The target is a thioredoxin domain-containing protein from a marine sediment metagenome.

Target sequence: MNFLQVIYFYQTGCPACEEIRPLLDKAVAHYAQCGVVVRYVDVHHEGLTADTMQVQETPTVIGTRNHSPVTRMIGAQNADQRLGQLFTELLSGGSCAVQPWRGDV

Starting minibinder: GIFRRLFLMGAEGSKEEVYAELRTMSKEELKKAAEELRNDFKELSEENGLDDDPEFWNLFMDLLAFMSRQIRKLD

This is the structural model for those sequences.
């Protein structure tokens, strides 16, 4: 059974991060039954975590499968579409039959 | 390093003793400990077949977060 995680790297006072957060939360909720868990990382307070995951800007969303980064989204451009793509890649090859998330609509 | 020590202690080991030790470290000691933590994580994962173990991953990530916050307090 794969361990699936999404790690969201953000910082306080980041307008793009504020834009992404509600979209990410909805996508995570949509896929919760697939066993996807989420970790939130404030890069201002967790510099070693950001360094270890090679995150140099926020917002960044990383999908990991079994400790391995398999997909990432950097920045907020086209976040609805790109978050959907990120989760599709994260769940690729698995047995979860949840309908693909189609953004905030 | 510290991660290997904590891993070998198991559930009965006192995480509090390890965290107390980390609280006494300088920024340079914490940065060095973080390098050791990353190496230990890779080695222990390979040695014990833990590349899909959520508790092992979370322990690693929680230690990184704690050490990061300690470094920030010392800035």
């Amino acid at each position: 059974m794969n361990f699936l995680q999404v790690i969201y790297f953000y910082q306080t006072g980041c307008p793009a991060c504020e834009e992404i957060r509600p979209l990410l939360d909805k996508a995570v909720a949509h896929y919760a039954q697939c066993g996807v868990v989420v970790r939130y990382v404030d890069v201002h307070h967790e510099g070693l975590t950001a360094d270890t995951m090679q995150v140099q800007e926020t917002p960044t969303v990383i999908g990991t499968r079994n400790h391995s980064p398999v997909t990432r989204m950097i920045g907020a451009q086209n976040a609805d579409q790109r978050l959907g793509q990120l989760f599709t890649e994260l769940l690729s090859g698995g047995s979860c039959a949840v309908q693909p998330w189609r953004g905030d609509v | 390093g510290i991660f290997r020590r904590l891993f070998l202690m198991g559930a009965e080991g006192s995480k509090e003793e390890v965290y107390a030790e980390l609280r006494t470290m300088s920024k340079e000691e914490l940065k060095k400990a973080a390098e050791e933590l990353r190496n230990d994580f890779k080695e222990l994962s390979e040695e014990n077949g833990l590349d899909d173990d959520p508790e092992f991953w979370n322990l690693f990530m929680d230690l990184l977060a704690f050490m990061s916050r300690q470094i920030r307090k010392l800035d």

All structures and outcomes described here are computed predictions, and none has been measured.

## Round 1

Asp53Ser and Met61Leu in the binder are together predicted to boost binding, and this design becomes the parent. Loop residue 53 keeps its backbone hydrogen bond to target His67, while Leu61, in helix 4, lies against target Arg39 as methionine did. Less flexible leucine may cost less to hold in place, but the unchanged contacts leave the gain unexplained.

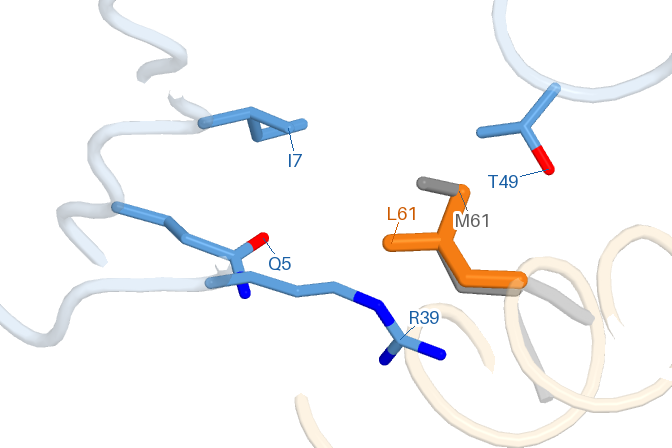
Met61Leu near target Gln5, Ile7, Arg39 and Thr49, with the old side chain gray, the new one orange and target residues blue. Here and below, any dashes link polar atoms that lie close in one sampled model; only those that persist from model to model count as bonds in the text.

## Round 2

Phe41Tyr with Ile71Asp is predicted to diminish binding sharply, so the parent stays. Tyr41, in helix 3, still meets target His67, but Asp71 sets a charge against hydrophobic target Leu48, a likely penalty. Elsewhere, binder Ala34 loses Leu48, Phe60 loses target Thr52, and Arg38 gives up its hydrogen bond to that threonine.

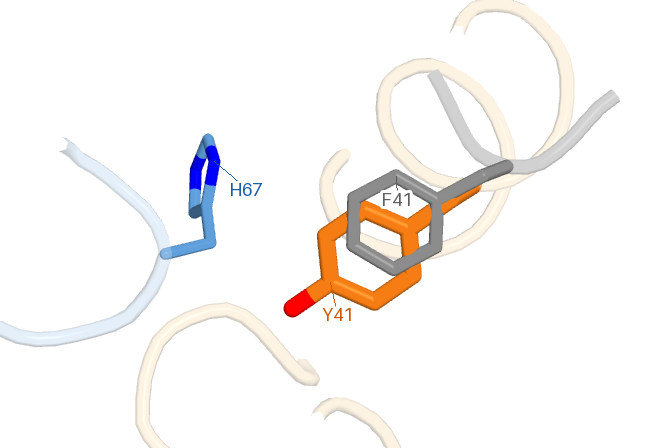
Phe41Tyr beside target His67.

## Round 3

Ala65Asn and Arg69Lys, both in helix 4, bring a large predicted drop in binding and are discarded. Asn65 puts a bigger, polar group where alanine touched target Glu46. Lys69, though still positive, loses arginine's salt bridge to Glu46 and only grazes target His45. Either change could be responsible.

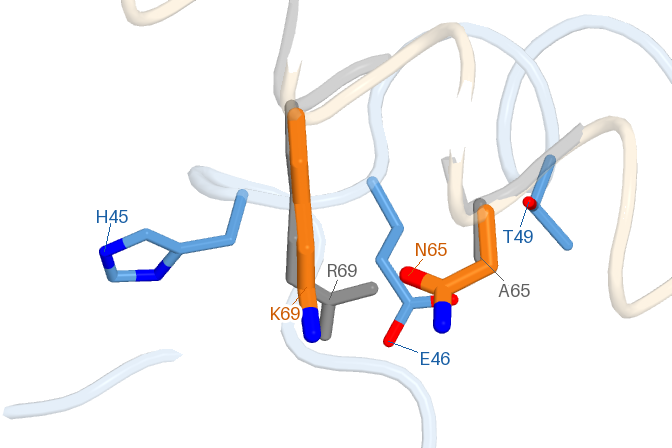
Ala65Asn and Arg69Lys with target His45, Glu46 and Thr49.

## Round 4

Leu61Asp plus Arg72Thr is predicted to diminish binding severely, and the model can no longer place the binder reliably. In the parent, which is retained, Leu61 rests against target Arg39 and Arg72 hydrogen-bonds to target His44 and His45. Aspartate might seem a natural partner for arginine, but it offers little nonpolar surface for packing.

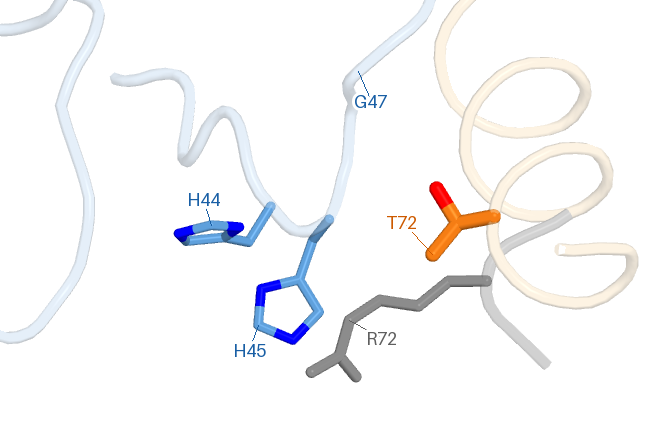
Arg72Thr near target His44, His45 and Gly47.

## Round 5

With Arg38Leu and Phe41Leu in helix 3, predicted binding diminishes, and neither is kept. Leu38 still touches target Thr52 but cannot hydrogen-bond to it, while Leu41 meets target His67 without an aromatic face. Contacts with target His44 and Asn66 also loosen, so the effect may extend beyond these two sites.

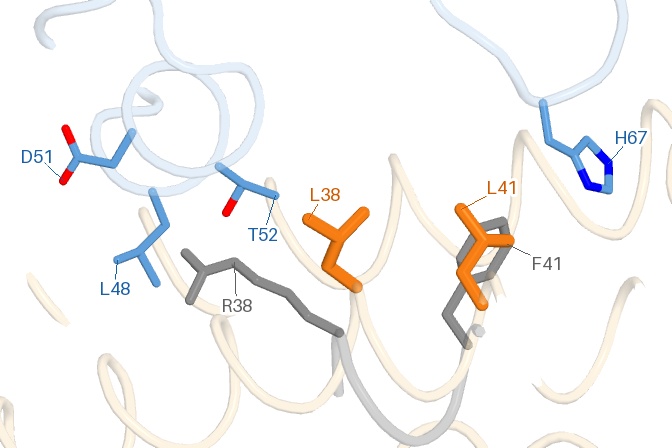
Arg38Leu and Phe41Leu with target Leu48, Asp51, Thr52 and His67.

## Round 6

Lys31Tyr and Pro54Ala are predicted to boost binding, giving a new parent. Lys31 had no consistent partner, whereas tyrosine reaches from helix 3 to target Leu48, adding a ring to its hydrophobic surroundings. Ala54, early in helix 4, keeps proline's contact with target Phe3. The added packing is a plausible explanation, though the two mutations are not separated.

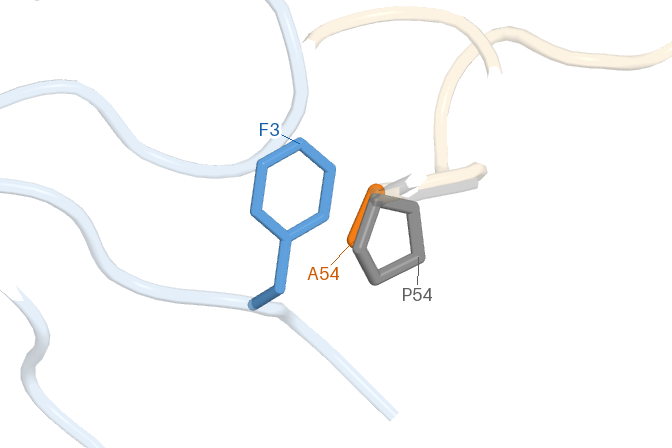
Pro54Ala beside target Phe3.

## Round 7

Asp51Phe and Ser68His are predicted to diminish binding greatly and are dropped. Loop residue 51 remains peripheral. In helix 4, Ser68 donated a hydrogen bond to the backbone of target Leu48; histidine bonds to the backbones of target His45 and Gly47 instead. Binder Arg69 loses its salt bridge, and residues 50 and 53 their backbone bonds to target His67, as though the larger ring displaces the binder.

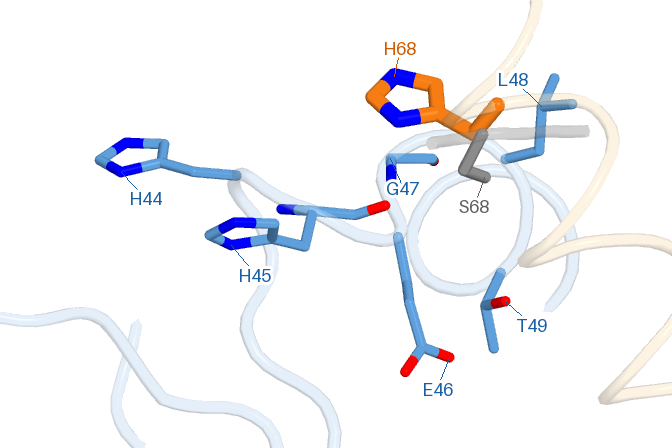
Ser68His against target residues His44 through Thr49.

## Round 8

Pairing Leu61Glu with Met67Val is predicted to diminish binding drastically, leaving the binder's placement uncertain and the parent unchanged. Binder Met67 only brushed target Leu48, although β-branched valine could unsettle helix 4. Acidic residues at 61 have now accompanied two such losses, suggesting that this spot favors nonpolar packing despite target Arg39.

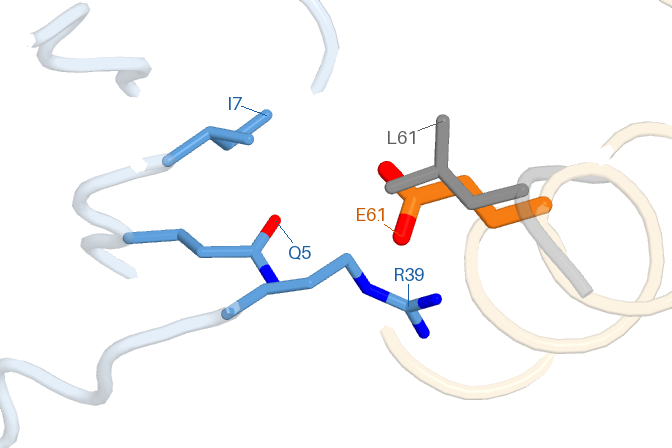
Leu61Glu, overlaid on the parent's pose, near target Gln5, Ile7 and Arg39.

## Round 9

Ser53Asp with Arg72Lys leaves predicted binding about the same, and the parent stands. Restored Asp53 makes the same backbone bond to target His67, which needs no particular side chain. Lys72 gives up arginine's hydrogen bonds to target His44 and only skims His44 and His45, so those bonds appear dispensable.

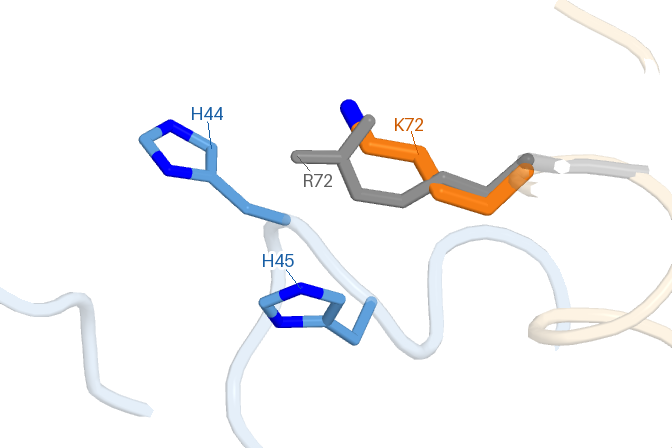
Arg72Lys beside target His44 and His45.

## Round 10

A steep fall in predicted binding follows Asp51Thr and Ser68Thr, which are set aside. Thr51 gains a backbone bond to target His67. Thr68 preserves the bond to the backbone of target Leu48, but its packing shifts from Leu48 toward target His45. Even one extra methyl may crowd this site, though the contacts show no clear cause.

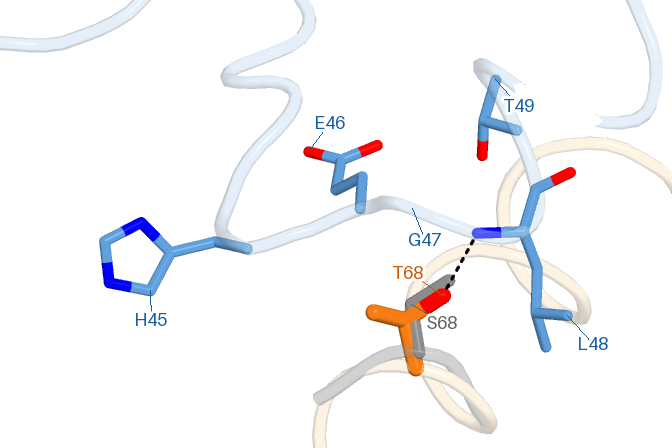
Ser68Thr against target residues His45 through Thr49.

## Round 11

Asp52His and Ala65Ile are predicted to diminish binding heavily, with no dependable arrangement of the complex, and the parent is kept. There, loop residue Asp52 touches target Asn66 and Ala65 sits against target Glu46. Isoleucine may be too bulky for alanine's place, or histidine may disturb the loop.

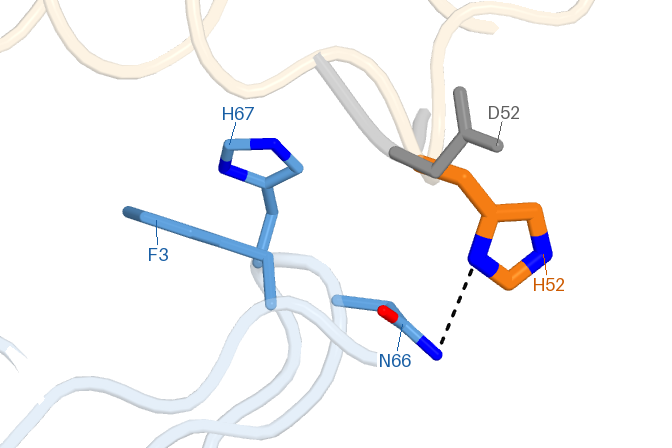
Asp52His near target Phe3, Asn66 and His67.

## Round 12

Asn58Gln plus Ser68Asn is predicted to diminish binding markedly and goes no further. Yet both add hydrogen bonds: the longer Gln58, in helix 4, to target Gln5 and Arg39, and Asn68 to target Thr49 and the Gly47 backbone. Meanwhile binder Arg69 loses its salt bridge and Arg72 its bond to the target His44 backbone. Enlarging residue 68 again seems to disturb its neighbors.

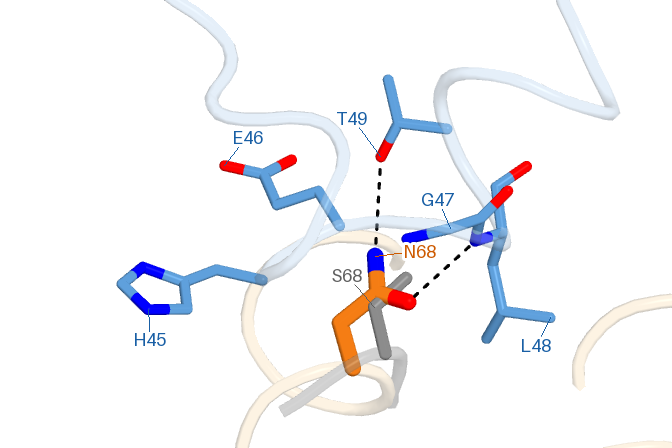
Ser68Asn against target residues His45 through Thr49.

## Round 13

Ser45Asn and Leu61Val diminish predicted binding, so the parent carries on. Asn45, in helix 3, remains at the fringe of target His67. Val61 still contacts target Arg39, but being shorter and less suited to a helix, it may fit less well than leucine. In the loop, binder Asp51 gains a backbone bond to His67 while Asp52 leaves target Asn66.

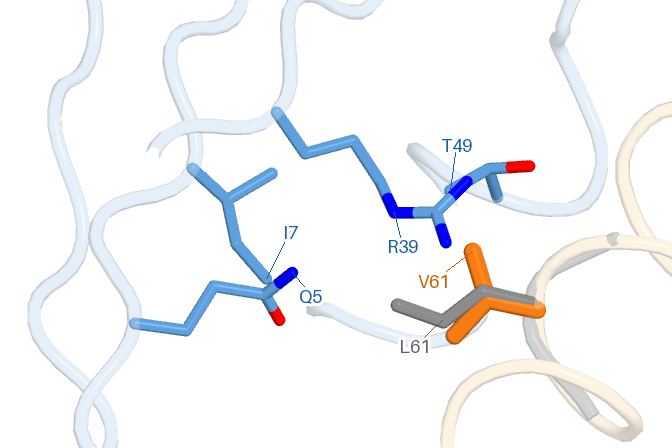
Leu61Val near target Gln5, Ile7, Arg39 and Thr49.

## Round 14

Leu64Phe with Arg72Pro is predicted to diminish binding substantially and is not adopted. In helix 4, Phe64 spreads beyond target Thr52 to Leu48 and Thr49, but binder Phe60 loses Thr52, perhaps crowded out. Pro72 abandons target His44 and His45 and, lacking an amide hydrogen, may also distort the end of the helix.

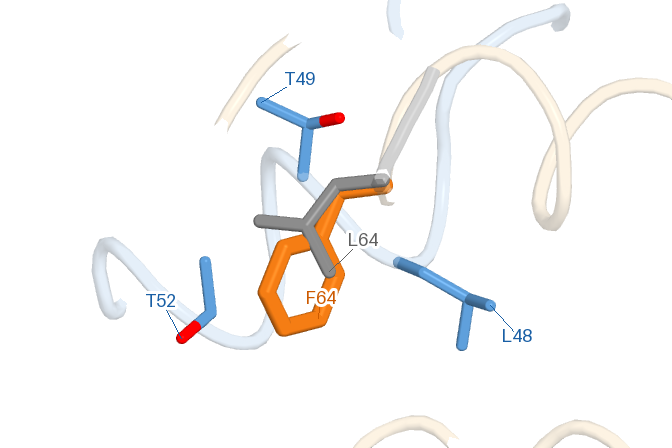
Leu64Phe with target Leu48, Thr49 and Thr52.

## Round 15

Predicted binding is essentially unchanged by Leu50Lys and Arg72Asp, and the parent remains. Asp72 hydrogen-bonds to target His45, so even charge reversal seems tolerable here. Loop residues 50 and 53 lose their backbone bonds to target His67, while binder Trp57 trades target Gln5 for Ile7 and Thr64, possibly compensating.

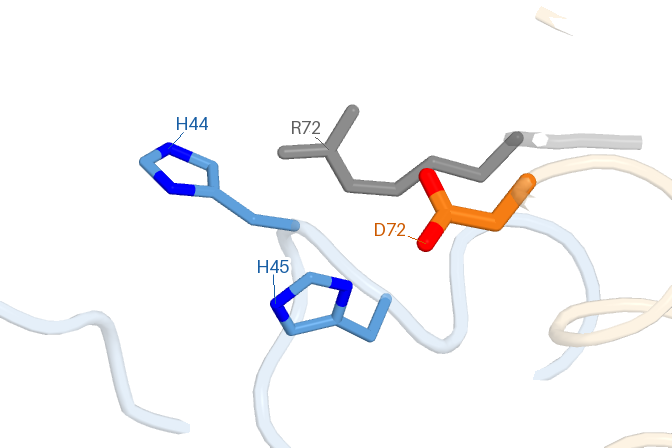
Arg72Asp beside target His44 and His45.

## Round 16

Ala34Ile and Ser45Ala, both in helix 3, are predicted to diminish binding strongly and are left behind. Ala45 loses serine's faint contact with target His67. Ile34 still touches target Leu48, and binder Leu64 joins it, but Ile71 loses its hold there. The extra bulk may rearrange an already well-filled cluster.

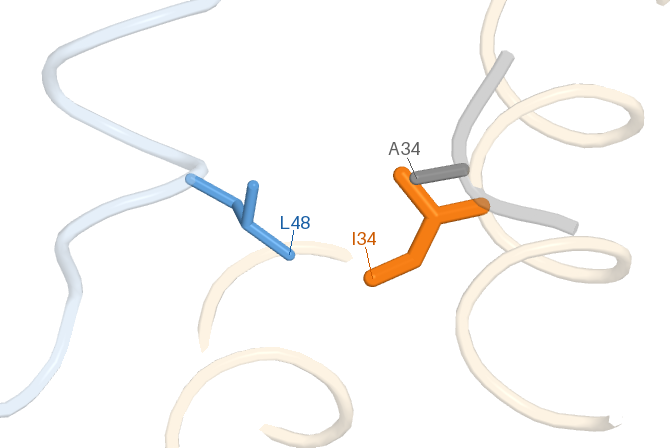
Ala34Ile beside target Leu48.

## Round 17

Arg69Tyr and Ile71Leu make little difference to predicted binding, so the parent is unchanged. Tyr69 replaces the salt bridge to target Glu46 with packing against Glu46 and His45, and Leu71 maintains hydrophobic contact with target Leu48. The salt bridge therefore looks replaceable, and its loss alone may not explain the earlier declines.

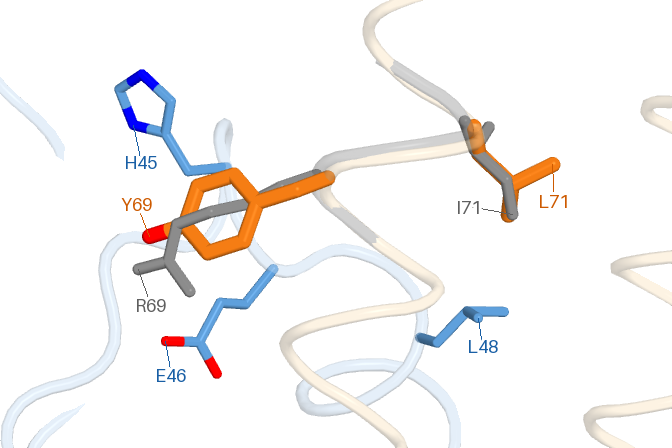
Arg69Tyr and Ile71Leu with target His45, Glu46 and Leu48.

## Round 18

For Asp51Ser with Ala65Asn, the prediction is greatly diminished binding, and both are discarded. Ser51 forms a backbone-to-backbone bond with target His67, and Asn65 adds a hydrogen bond to target Thr49 while still touching Glu46. Every enlargement of Ala65 has accompanied a large loss, which points to limited room there.

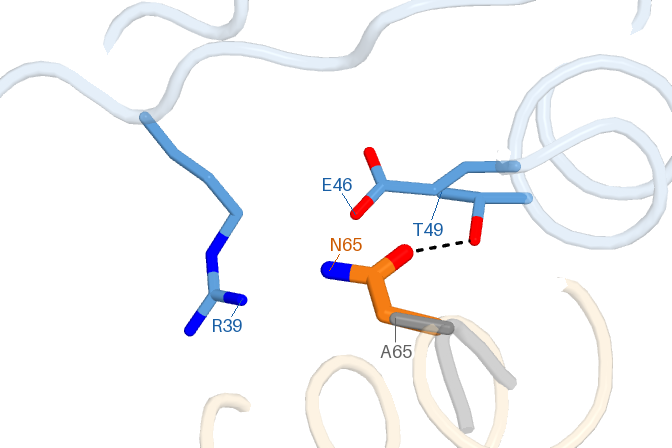
Ala65Asn near target Arg39, Glu46 and Thr49.

## Round 19

Ser45Val and Asp51Glu are predicted to boost binding, and both are kept. Valine turns serine's glancing contact with target His67 into nonpolar packing against it. Glu51 bonds backbone to backbone with the same histidine. Ser51 did so too in a much poorer design, so that bond alone is no guarantee; Val45 or the retained negative charge may matter more.

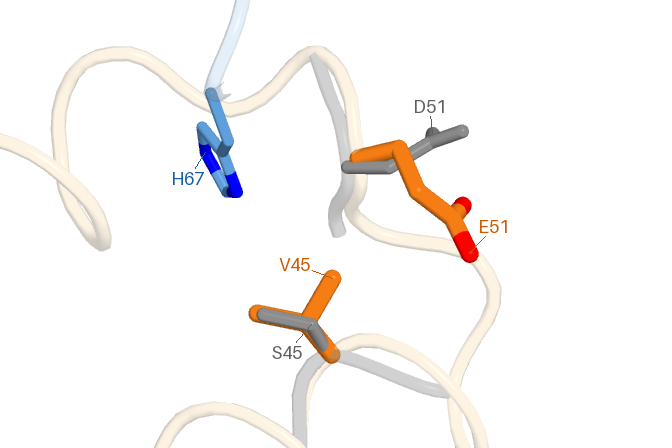
Asp51Glu and Ser45Val around target His67.

## What the target wants

The round 19 design is the best overall, with a confidently modelled interface and much stronger predicted binding than the start. It carries Lys31Tyr, Ser45Val, Asp51Glu, Asp53Ser, Pro54Ala and Met61Leu.

Final sequence: GIFRRLFLMGAEGSKEEVYAELRTMSKEELYKAAEELRNDFKELVEENGLEDSAEFWNLFLDLLAFMSRQIRKLD

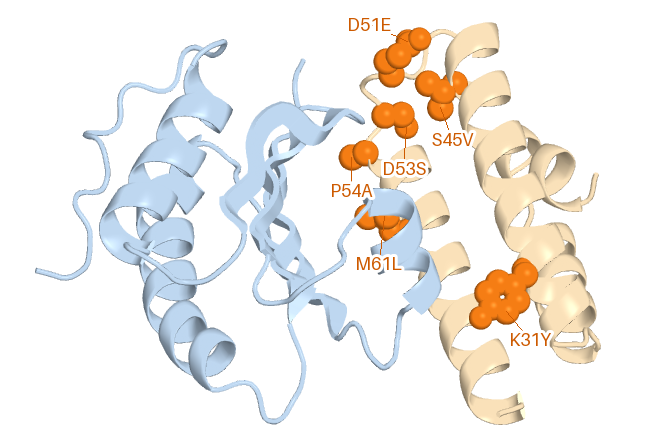
The final complex, with the target pale blue, the binder pale orange and side chains that differ from the start as orange spheres.

Because mutations came in pairs, preferences at single positions are inferences. The predictions favor hydrophobic cover for target Leu48, supplied by binder Tyr31, a small Ala34, and isoleucine or leucine at 71. Around target His67 they favor aromatic Phe41 and Trp57, nonpolar Val45, and backbone hydrogen bonds from the loop at 51 and 53. Target Thr52 takes a hydrogen bond from binder Arg38 and packing from Phe60 and Leu64, while target Arg39 suits leucine at 61, with binder Asp62 providing the salt bridge.

Where helix 4 passes target Glu46 and Leu48, the models prefer small residues: alanine at 65 and serine at 68, whose hydrogen bond reaches the target backbone. Positions 69 and 72 allow more variety, though not every replacement fares well. The predictions argue against acidic residues at 61 or 71, proline at 72, and added bulk at 34, 64, 65 or 68, even when it brings new contacts.